# Reading a binder's grip on a histidine phosphatase

The surface at stake is a groove on a phosphohistidine phosphatase from Youngiibacter, an enzyme that removes phosphate from histidine. Arginines, lysines and histidines (Arg7, His8, Arg23, Arg59, His107, Lys127) line much of it. To one side lies a loop from Lys14 to Asp20. To the other, a helix carries the acids Asp112, Glu113 and Glu116, with Pro109 at its near end and Leu122 to Lys124 beyond.

The binder is a 63-residue minibinder. Its Tyr4 and the loop from Asp37 to Glu42 cover the first loop and the basic groove, while its helix 3, from Met47 to Leu58, lies along the acidic helix. Every structure here, and every gain, loss or tie, is a computational estimate, not a measurement.

Target sequence: MEIILFRHGSAEEKSFEKSDRDRELTQEGKEKVREAARFVKHKIAAEDKIIIWSSPMVRAVQTAEILSEVLETDKATLHECIASGDFKEFSKELKEETSGVLIAAGHAPSLDEWCECMTGTLVKLDKSGAALIHVESLKSLKGKLVWVLGKNGLKEL

Starting binder, the first reference: QGRYMTPEELEAHLAKIRSEFPNPEEAAAISAVSIKDYDSGEYDPEMLERYLRYRARLILAAQ

Backbone model:
């Protein structure tokens, strides 16, 4: 099984007129997410089933919607553990949905921390960036970091 | 419900986090982390601290 940790795209500036939860992706943020989603599409085998999970924050939901469109998947489901950064709850939910490729659209520092927890590798996830982990154990979610996509391009390991 | 952190609250949390690092190199790394890249606006000092500590470790590992 493979897990892709995908950090949401650039969002509009914080303001008192809109809650943080409701901040949307900028136009540039949407374009960068779409570009990253095309890279992800080329790195996934065509026959793999792809499931998308998202934080309920609007900027993550919009990121997941772009991923779903580009990758031609079913609509993403919302998972509070991705917003709160609760890796134990993430692991528990995953064991019940376990095949193919899972893409989790979420936030720093949680996704970066999850990558370290799963692989032992420190990564910097940029907005619209992603890390692919090959999971070796569903019980522990331990795995190997395969690649990181960031502002400086793809880094394979 | 989710409110933005004020500049005073931010400064207080940065000072607290910095004081918990006895090593000057670690304290400098915390201070070097760009808060602009931290996207959450909600008042969540624990999440902010986790972000700063994680990114500081990246800075130190690159040295």
């Amino acid at each position: 099984m493979e897990i892709i940790l995908f950090r949401h795209g650039s969002a509009e500036e914080k303001s008192f007129e809109k809650s943080d939860r409701d901040r949307e992706l900028t136009q540039e943020g949407k374009e960068k997410v779409r570009e990253a989603a095309r890279f992800v599409k080329h790195k996934i085998a065509a026959e793999d089933k792809i499931i998308i999970w998202s934080s309920p924050m609007v900027r993550a939901v919009q990121t997941a919607e772009i991923l779903s469109e580009v990758l031609e998947t079913d609509k993403a489901t919302l998972h509070e553990c991705i917003a709160s950064g609760d890796f134990k709850e993430f692991s528990k939910e995953l064991k019940e949905e376990t095949s193919g490729v899972l893409i989790a659209a979420g936030h720093a520092p949680s996704l970066d921390e999850w990558c370290e927890c799963m692989t032992g590798t420190l990564v910097k996830l940029d907005k619209s960036g992603a890390a692919l982990i090959h999971v070796e154990s569903l019980k522990s979610l331990k795995g190997k970091l395969v690649w990181v996509l960031g502002k400086n391009g793809l880094k394979e390991l | 419900q989710g409110r933005y952190m004020t500049p005073e609250e931010l400064e207080a949390h940065l000072a607290k986090i910095r004081s918990e690092f006895p090593n000057p190199e670690e304290a400098a790394a915390i201070s070097a982390v760009s808060i602009k890249d931290y996207d959450s606006g909600e008042y969540d000092p624990e999440m902010l601290e986790r972000y700063l500590r994680y990114r500081a470790r990246l800075i130190l590992a690159a040295q």

Each step changes the current reference, and a variant replaces it only if it is predicted to bind better.

## Helix 3 and the tyrosine near the front

Does the Arg50Gln variant weaken or strengthen the predicted association of the binder with the target? Arg50, on the binder's helix 3, hydrogen-bonds to the target's Ser110 and forms a salt bridge with its Glu113.

Result: Weakens it, by a large predicted margin, so the reference stays. The model no longer places residue 50 with confidence. Glutamine is polar but uncharged, so the likely cost is the charge pairing with Glu113.

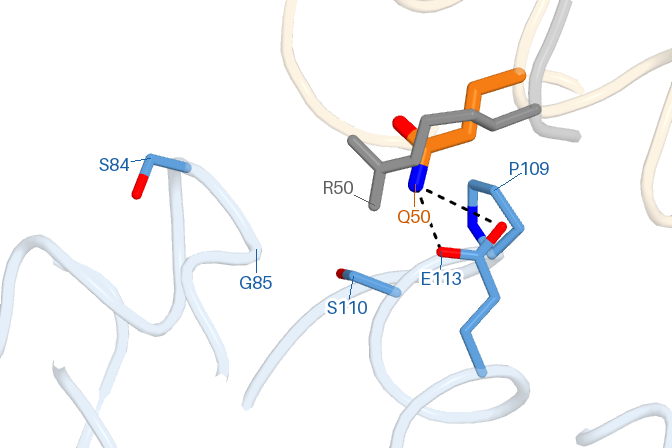
Arg50Gln near the target's Ser110 and Glu113, with the old side chain gray, the new one orange and the target's residues blue. Here and below, any dashes link polar atoms that lie close in one sampled model; the discussion ignores those that don't recur across predictions.

We would like to know whether Tyr4Glu/Arg50Tyr/Arg57Gln should be considered a predicted downgrade from the reference. Binder Tyr4 packs on target Lys14, Ser15 and Asp20 and hydrogen-bonds to the backbone of Ser15 and Lys18. Arg50 is as before, and Arg57 pairs with Glu116 and packs on Leu122.

Result: Yes, a large predicted downgrade; the reference stays. None of the three new residues is placed reliably. Two positive charges facing acids are gone and a negative one arrives near Asp20, which may all hurt, but the step cannot divide the blame.

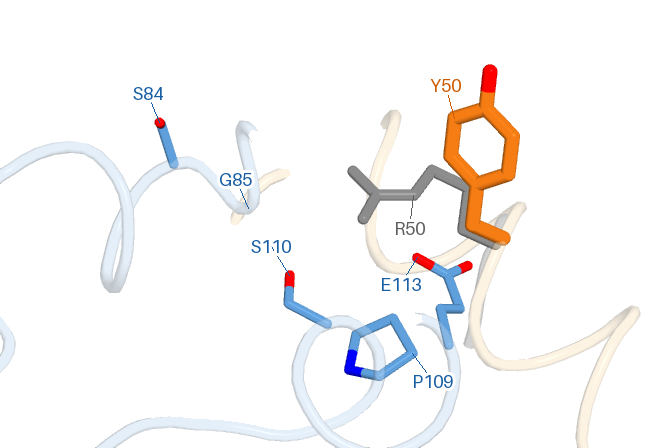
Arg50Tyr laid onto the earlier design's pose, near the target's Pro109, Ser110 and Glu113.

## The central loop and an outlying turn

Rate Ser40Phe as a modification to the binder's predicted binding. Ser40 sits in the central loop, only grazing target Lys14, Asp20, Arg23 and Arg59.

Result: Beneficial, most likely, and by a large predicted margin; this variant becomes the reference. Phe40 packs on target His107, and its backbone hydrogen-bonds to Lys14. Nearby, binder Asp39 gives up salt bridges with Arg23 and Arg59 and gains one with Arg7, while Asp37 adds one with Lys127. A plausible reason is that the aromatic ring supplies packing that the small serine cannot.

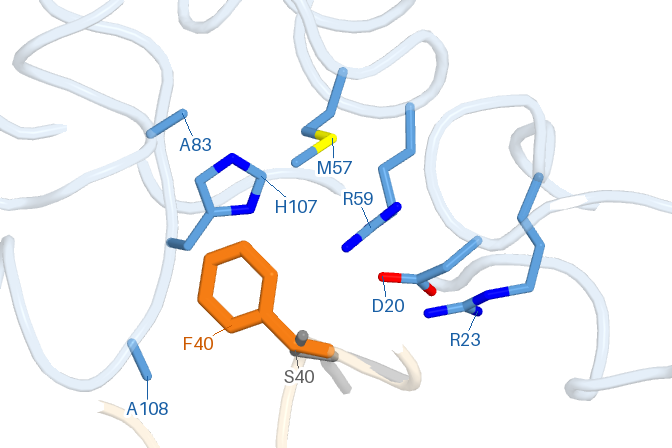
Ser40Phe beside the target's Arg59, His107 and Ala108.

Does Pro22Lys leave predicted binding unchanged? Pro22 lies in a binder loop and has no steady contact with the target.

Result: Yes, about unchanged, and the reference is kept. Lys22 finds no steady contact either, which fits a position that plays little part in the interface.

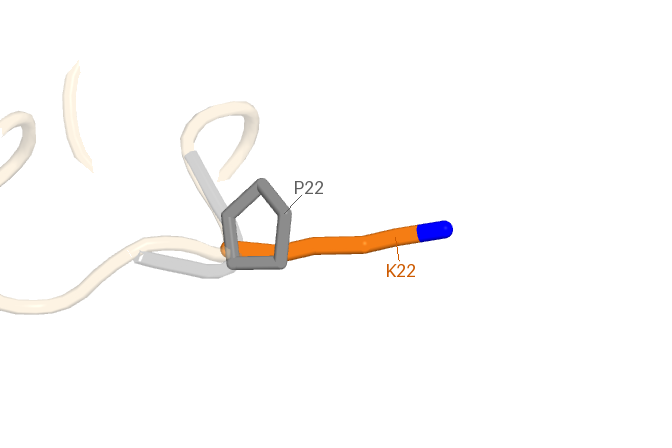
Pro22Lys, with no target residue close enough to be drawn.

## Helix 3 between Pro109 and Glu116

Does Tyr51Ala weaken or strengthen the predicted association? Tyr51, on the binder's helix 3, packs on the target's Pro109.

Result: Weakens it, with a large predicted loss; the reference stays. The pose around residue 51 becomes uncertain. Alanine is too small to replace the ring's contact with the proline, which is probably what costs the design.

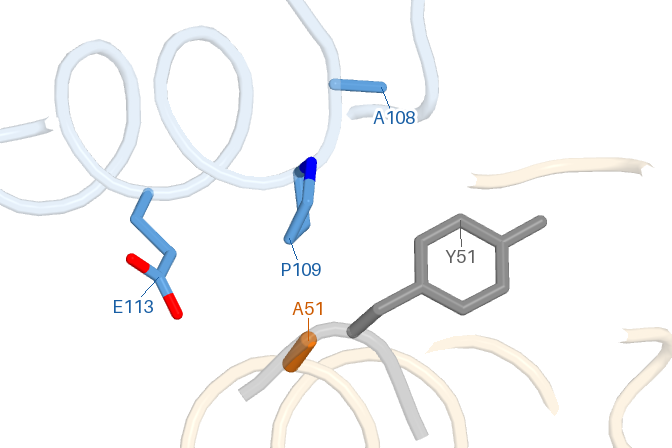
Tyr51Ala near the target's Ala108, Pro109 and Glu113.

Should Arg57Tyr be considered a predicted downgrade from the reference? Here the arginine changes alone, giving up its salt bridge with target Glu116 and its packing on Leu122.

Result: Yes, and a large one, so the swap is not carried forward. The model offers no dependable position for Tyr57. Tyrosine could still pack, but it has no positive charge for Glu116, and that seems the likeliest loss.

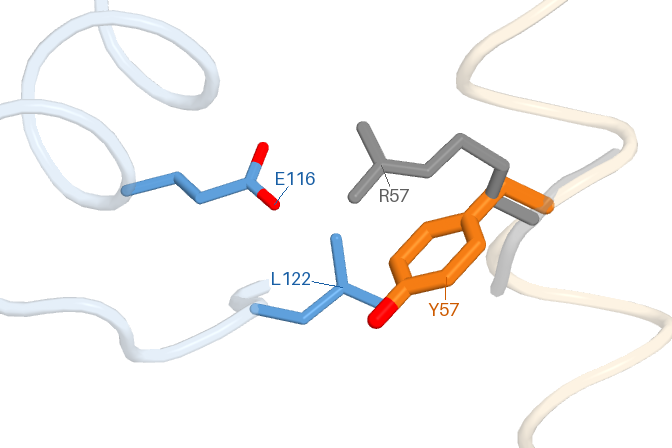
Arg57Tyr laid onto the earlier design's pose, near the target's Glu116 and Leu122.

## Helix 1 and the turn after it

Rate Leu10Gln/His13Val/Phe21Glu as a modification to predicted binding. Leu10 and His13 are on the binder's helix 1 and Phe21 is in the loop that follows; none has a steady contact with the target.

Result: Beneficial, most likely, and the triple variant becomes the reference. The new residues do not touch the target steadily either, and Asp39 even loses a hydrogen bond to His8. The contacts do not explain the gain, and the three swaps cannot be separated.

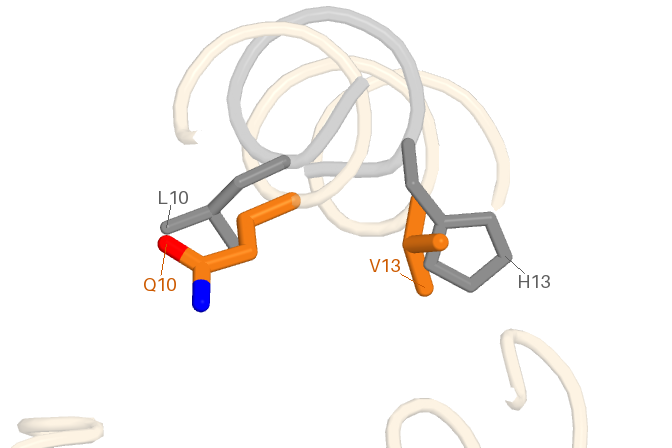
Leu10Gln and His13Val on helix 1, with no target residue close enough to be drawn.

## Helix 3 from end to end

Does Met47Phe leave predicted binding unchanged? Met47, near the start of the binder's helix 3, packs on target Ser84 and Pro109.

Result: No, predicted binding goes down by a large margin, and the reference stays. Phe47 has no trustworthy placement. Both side chains are greasy, so hydrophobicity alone is not the issue; the bulkier, more rigid ring may simply fit poorly.

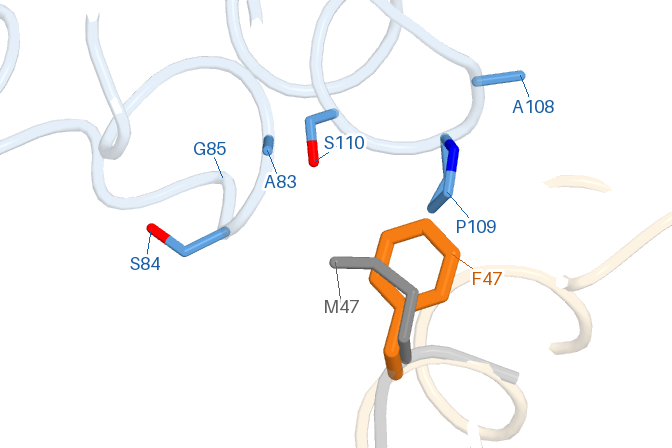
Met47Phe laid onto the earlier design's pose, near the target's Ser84, Ala108 and Pro109.

Does Arg55Asn weaken or strengthen the predicted association? Arg55, farther along the same helix, packs on target Lys124 but is also a positive charge close to Lys124 and Arg7.

Result: Does neither, so the reference is kept. Asn55 hydrogen-bonds to Lys124, and Phe40 now packs on Met57. Losing the arginine's packing may be offset by removing like charges from each other.

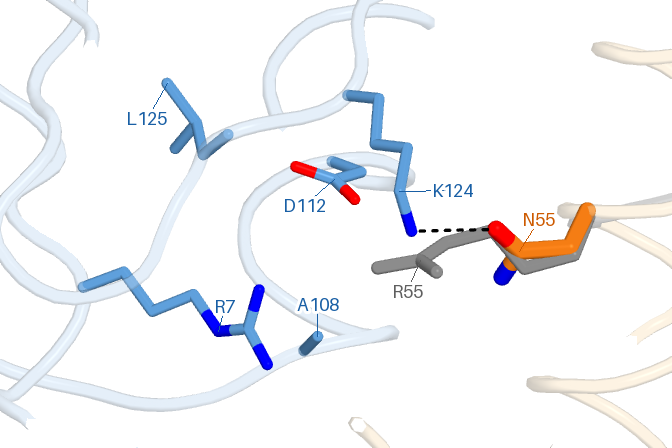
Arg55Asn near the target's Arg7, Asp112 and Lys124.

## Gly41 and Tyr54

Should Gly41Leu be considered a predicted downgrade from the reference? Gly41, in the central loop, has no side chain to offer; its backbone hydrogen-bonds to target Asp20.

Result: No, essentially a lateral move, and the reference stays. Leu41 keeps that bond and packs on Lys14 and Arg23, but Phe40 loses its backbone hydrogen bond to Lys14. The gain and the loss may roughly cancel.

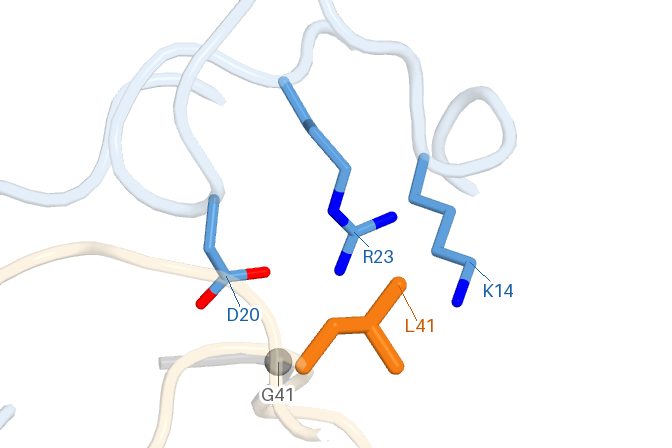
Gly41Leu near the target's Lys14, Asp20 and Arg23.

Rate Tyr54His/Ala61Phe as a modification to predicted binding. Tyr54, on the binder's helix 3, packs on target Asp112, Glu113, Leu122 and Val123, and its side chain hydrogen-bonds to the backbone of Asp112 and Val123. Ala61, near the binder's end, only brushes Leu122.

Result: Harmful, most likely, and severely so; the reference stays. Neither new residue is confidently placed. Histidine's smaller ring may cover less of this patch, though Ala61Phe could share the blame.

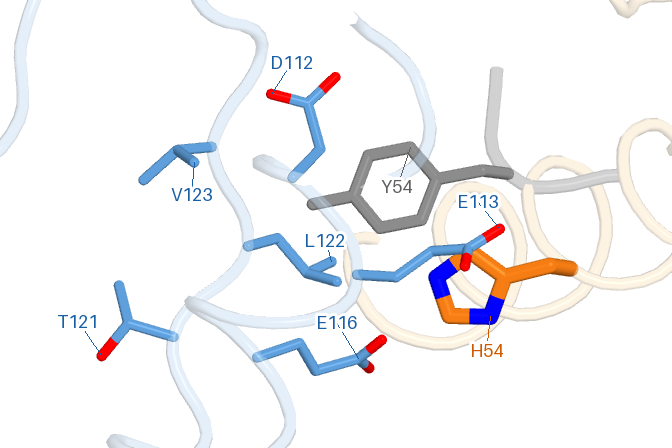
Tyr54His near the target's Asp112, Glu113, Leu122 and Val123.

Does Gly41Asp leave predicted binding unchanged? The starting residue is again the glycine whose backbone bonds to Asp20.

Result: No, predicted binding goes down, and the reference stays. Asp41 forms a salt bridge with target Arg23 and packs on Lys14, but it also brings a negative charge close to Asp20. Backbone hydrogen bonds from Phe40 to Lys14 and from Glu42 to Asp20 disappear. Since leucine also cost the Phe40 bond without a predicted penalty, repulsion from Asp20 is the likelier problem.

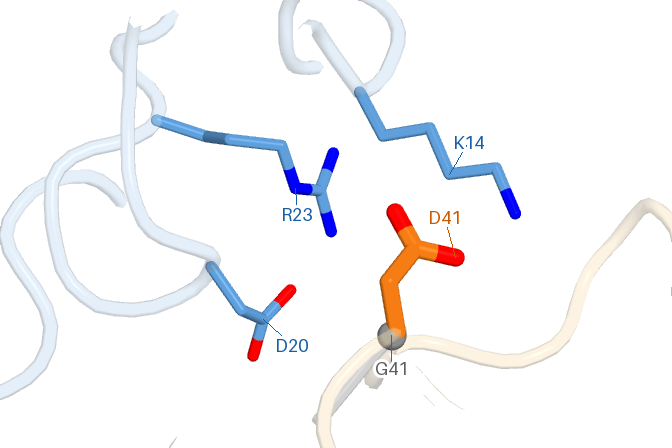
Gly41Asp near the target's Lys14, Asp20 and Arg23.

## Tyr4 and the central loop together

Does Tyr4Trp/Glu42Tyr/Tyr54Phe weaken or strengthen the predicted association? Tyr4 packs along the target's loop from Lys14 to Asp20 and bonds to the backbone of Ser15, Lys18 and Asp20. Glu42 packs on Asp20 despite the like charge, with a backbone hydrogen bond to it. Tyr54 is as described above.

Result: Does neither, so the reference is kept. Trp4 keeps the packing but only the bond to Lys18; Tyr42 packs on Asp20 and Met57; Phe54 keeps most of its packing without hydrogen bonds. Retained aromatic contact may make up for the lost bonds, at least in this combination.

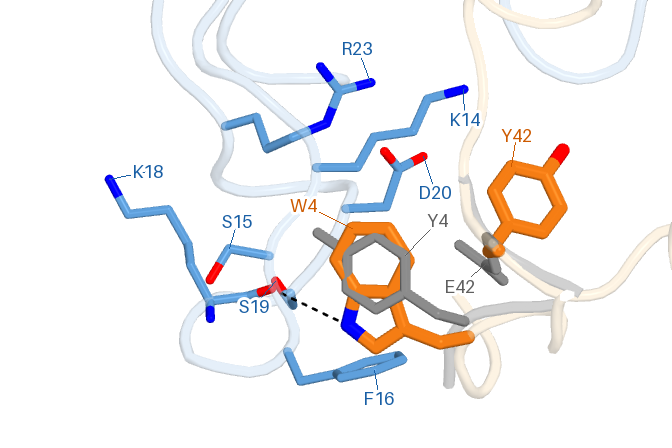
Tyr4Trp and Glu42Tyr near the target's Lys14, Lys18, Ser19 and Asp20.

Should Phe40Tyr/Glu42Tyr/Tyr51Ala be considered a predicted downgrade from the reference? Phe40 packs on target His107, Glu42 lies against Asp20, and Tyr51 packs on Pro109.

Result: Yes, a large one, and the reference stays. All three positions lose a confident pose. Tyr51Ala alone was already predicted to be very costly, so it may account for much of this; the share of Phe40Tyr stays unknown.

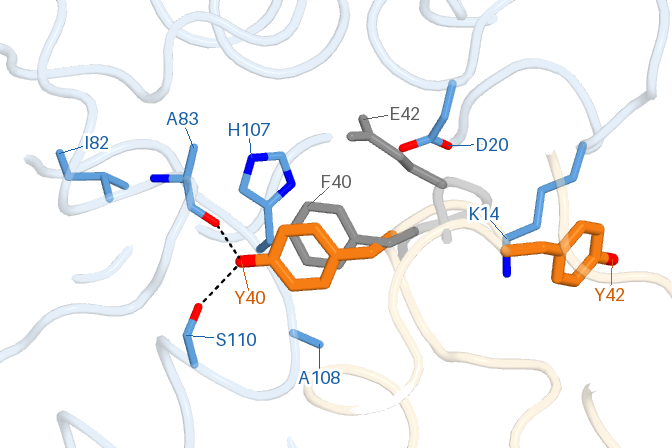
Phe40Tyr and Glu42Tyr near the target's Lys14, Asp20 and His107.

Rate Tyr4Phe/Asp39Asn/Phe40Tyr as a modification to predicted binding. Tyr4 and Phe40 keep the contacts already described. Asp39 forms a salt bridge with target Arg7, packs on His8, His107 and Ala108, and makes hydrogen bonds to Arg23, Arg59 and Ala108.

Result: Harmful, most likely, by a wide predicted margin; the reference stays. The model commits to no pose for the new residues. Asparagine lacks the negative charge that suits this basic groove, a likely contributor, but the three swaps are not isolated.

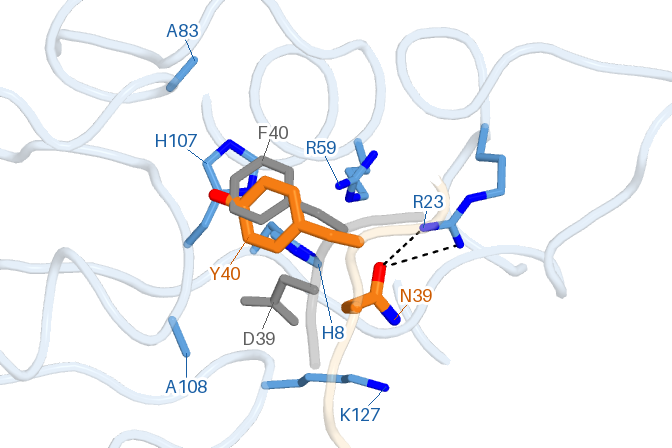
Asp39Asn and Phe40Tyr near the target's His8, Arg23, Arg59 and His107.

## Helix 1 and the groove's center

Does Leu14Arg/Ile35Leu leave predicted binding unchanged? Leu14, on the binder's helix 1, has no steady target contact, and Ile35, in a loop, comes only marginally near Lys14.

Result: No, predicted binding goes up, and this variant becomes the reference. Neither new residue holds a steady contact, so the interface does not explain the gain, nor which swap matters.

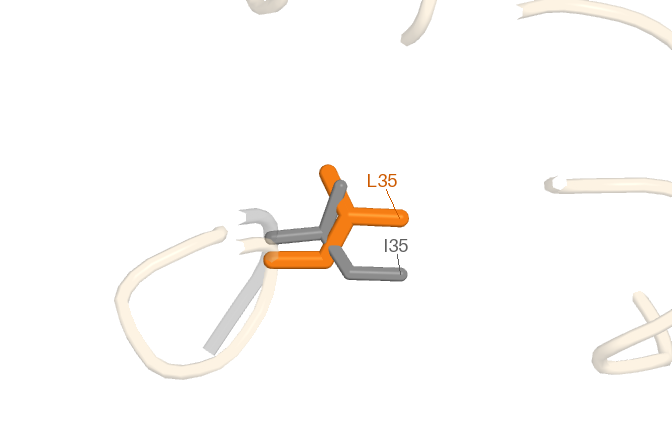
Ile35Leu, with no target residue close enough to be drawn.

Does Phe40Glu weaken or strengthen the predicted association? Phe40 now packs on target Met57 and His107, with its backbone bonded to Lys14.

Result: Weakens it, by a large predicted margin, so the reference stays. Glu40 gains a salt bridge with Arg59 and hydrogen bonds to His8 and His107, yet the pose shifts. Tyr4 loses its bond to Ser15 and its packing on Ser19, and Asp39 no longer packs on His107. The new charge pairing apparently does not repay the lost aromatic packing and the disturbed neighbors.

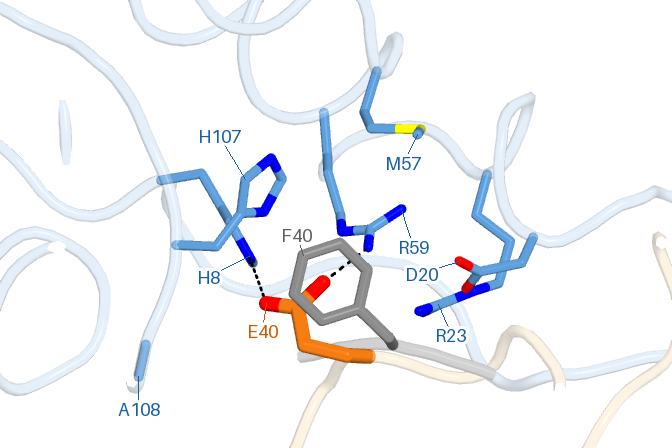
Phe40Glu near the target's His8, Met57, Arg59 and His107.

The best design overall is therefore the Leu14Arg/Ile35Leu variant, which also carries Ser40Phe and Leu10Gln/His13Val/Phe21Glu. It is predicted to bind far better than the start.

Final binder: QGRYMTPEEQEAVRAKIRSEEPNPEEAAAISAVSLKDYDFGEYDPEMLERYLRYRARLILAAQ

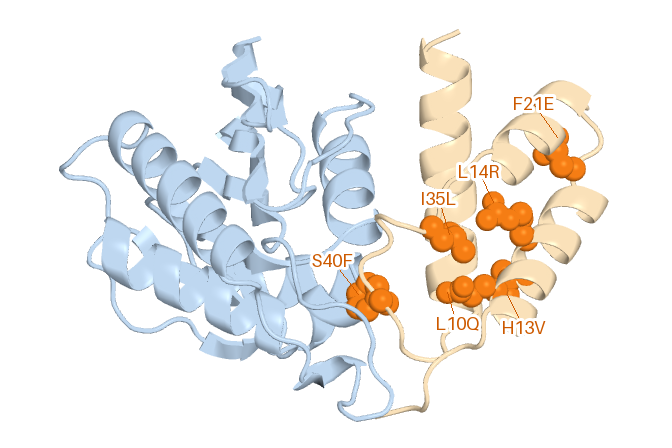
The whole final complex, with the target pale blue, the binder pale orange and the side chains that differ from the start shown as orange spheres.

## What this target wants from a binder

On helix 3, the predictions favor arginine at 50 and 57, facing the target's Glu113 and Glu116; uncharged replacements fared badly at both. They favor tyrosine at 51 against Pro109, and methionine over phenylalanine at 47. At 54 an aromatic that packs well looks useful: phenylalanine was tolerated in a combination, while histidine failed alongside another swap. Position 55 is more forgiving.

In the central loop, phenylalanine at 40 is the clearest gain. Glutamate there is predicted to be poor, and tyrosine appeared only in failed combinations, so its own effect is open. Acids at 37 and 39 match the basic groove, though only 39 was tested, and never alone. At 41, glycine or leucine is preferred to aspartate, which crowds Asp20 with negative charge. At position 4, a large aromatic suits the Lys14 to Asp20 loop; tryptophan was tolerated in company, while glutamate and phenylalanine appeared only in failing groups.

Away from the interface, swaps in and around helix 1 brought predicted gains that contacts cannot explain. They are worth exploring, but they do not yet offer a rule.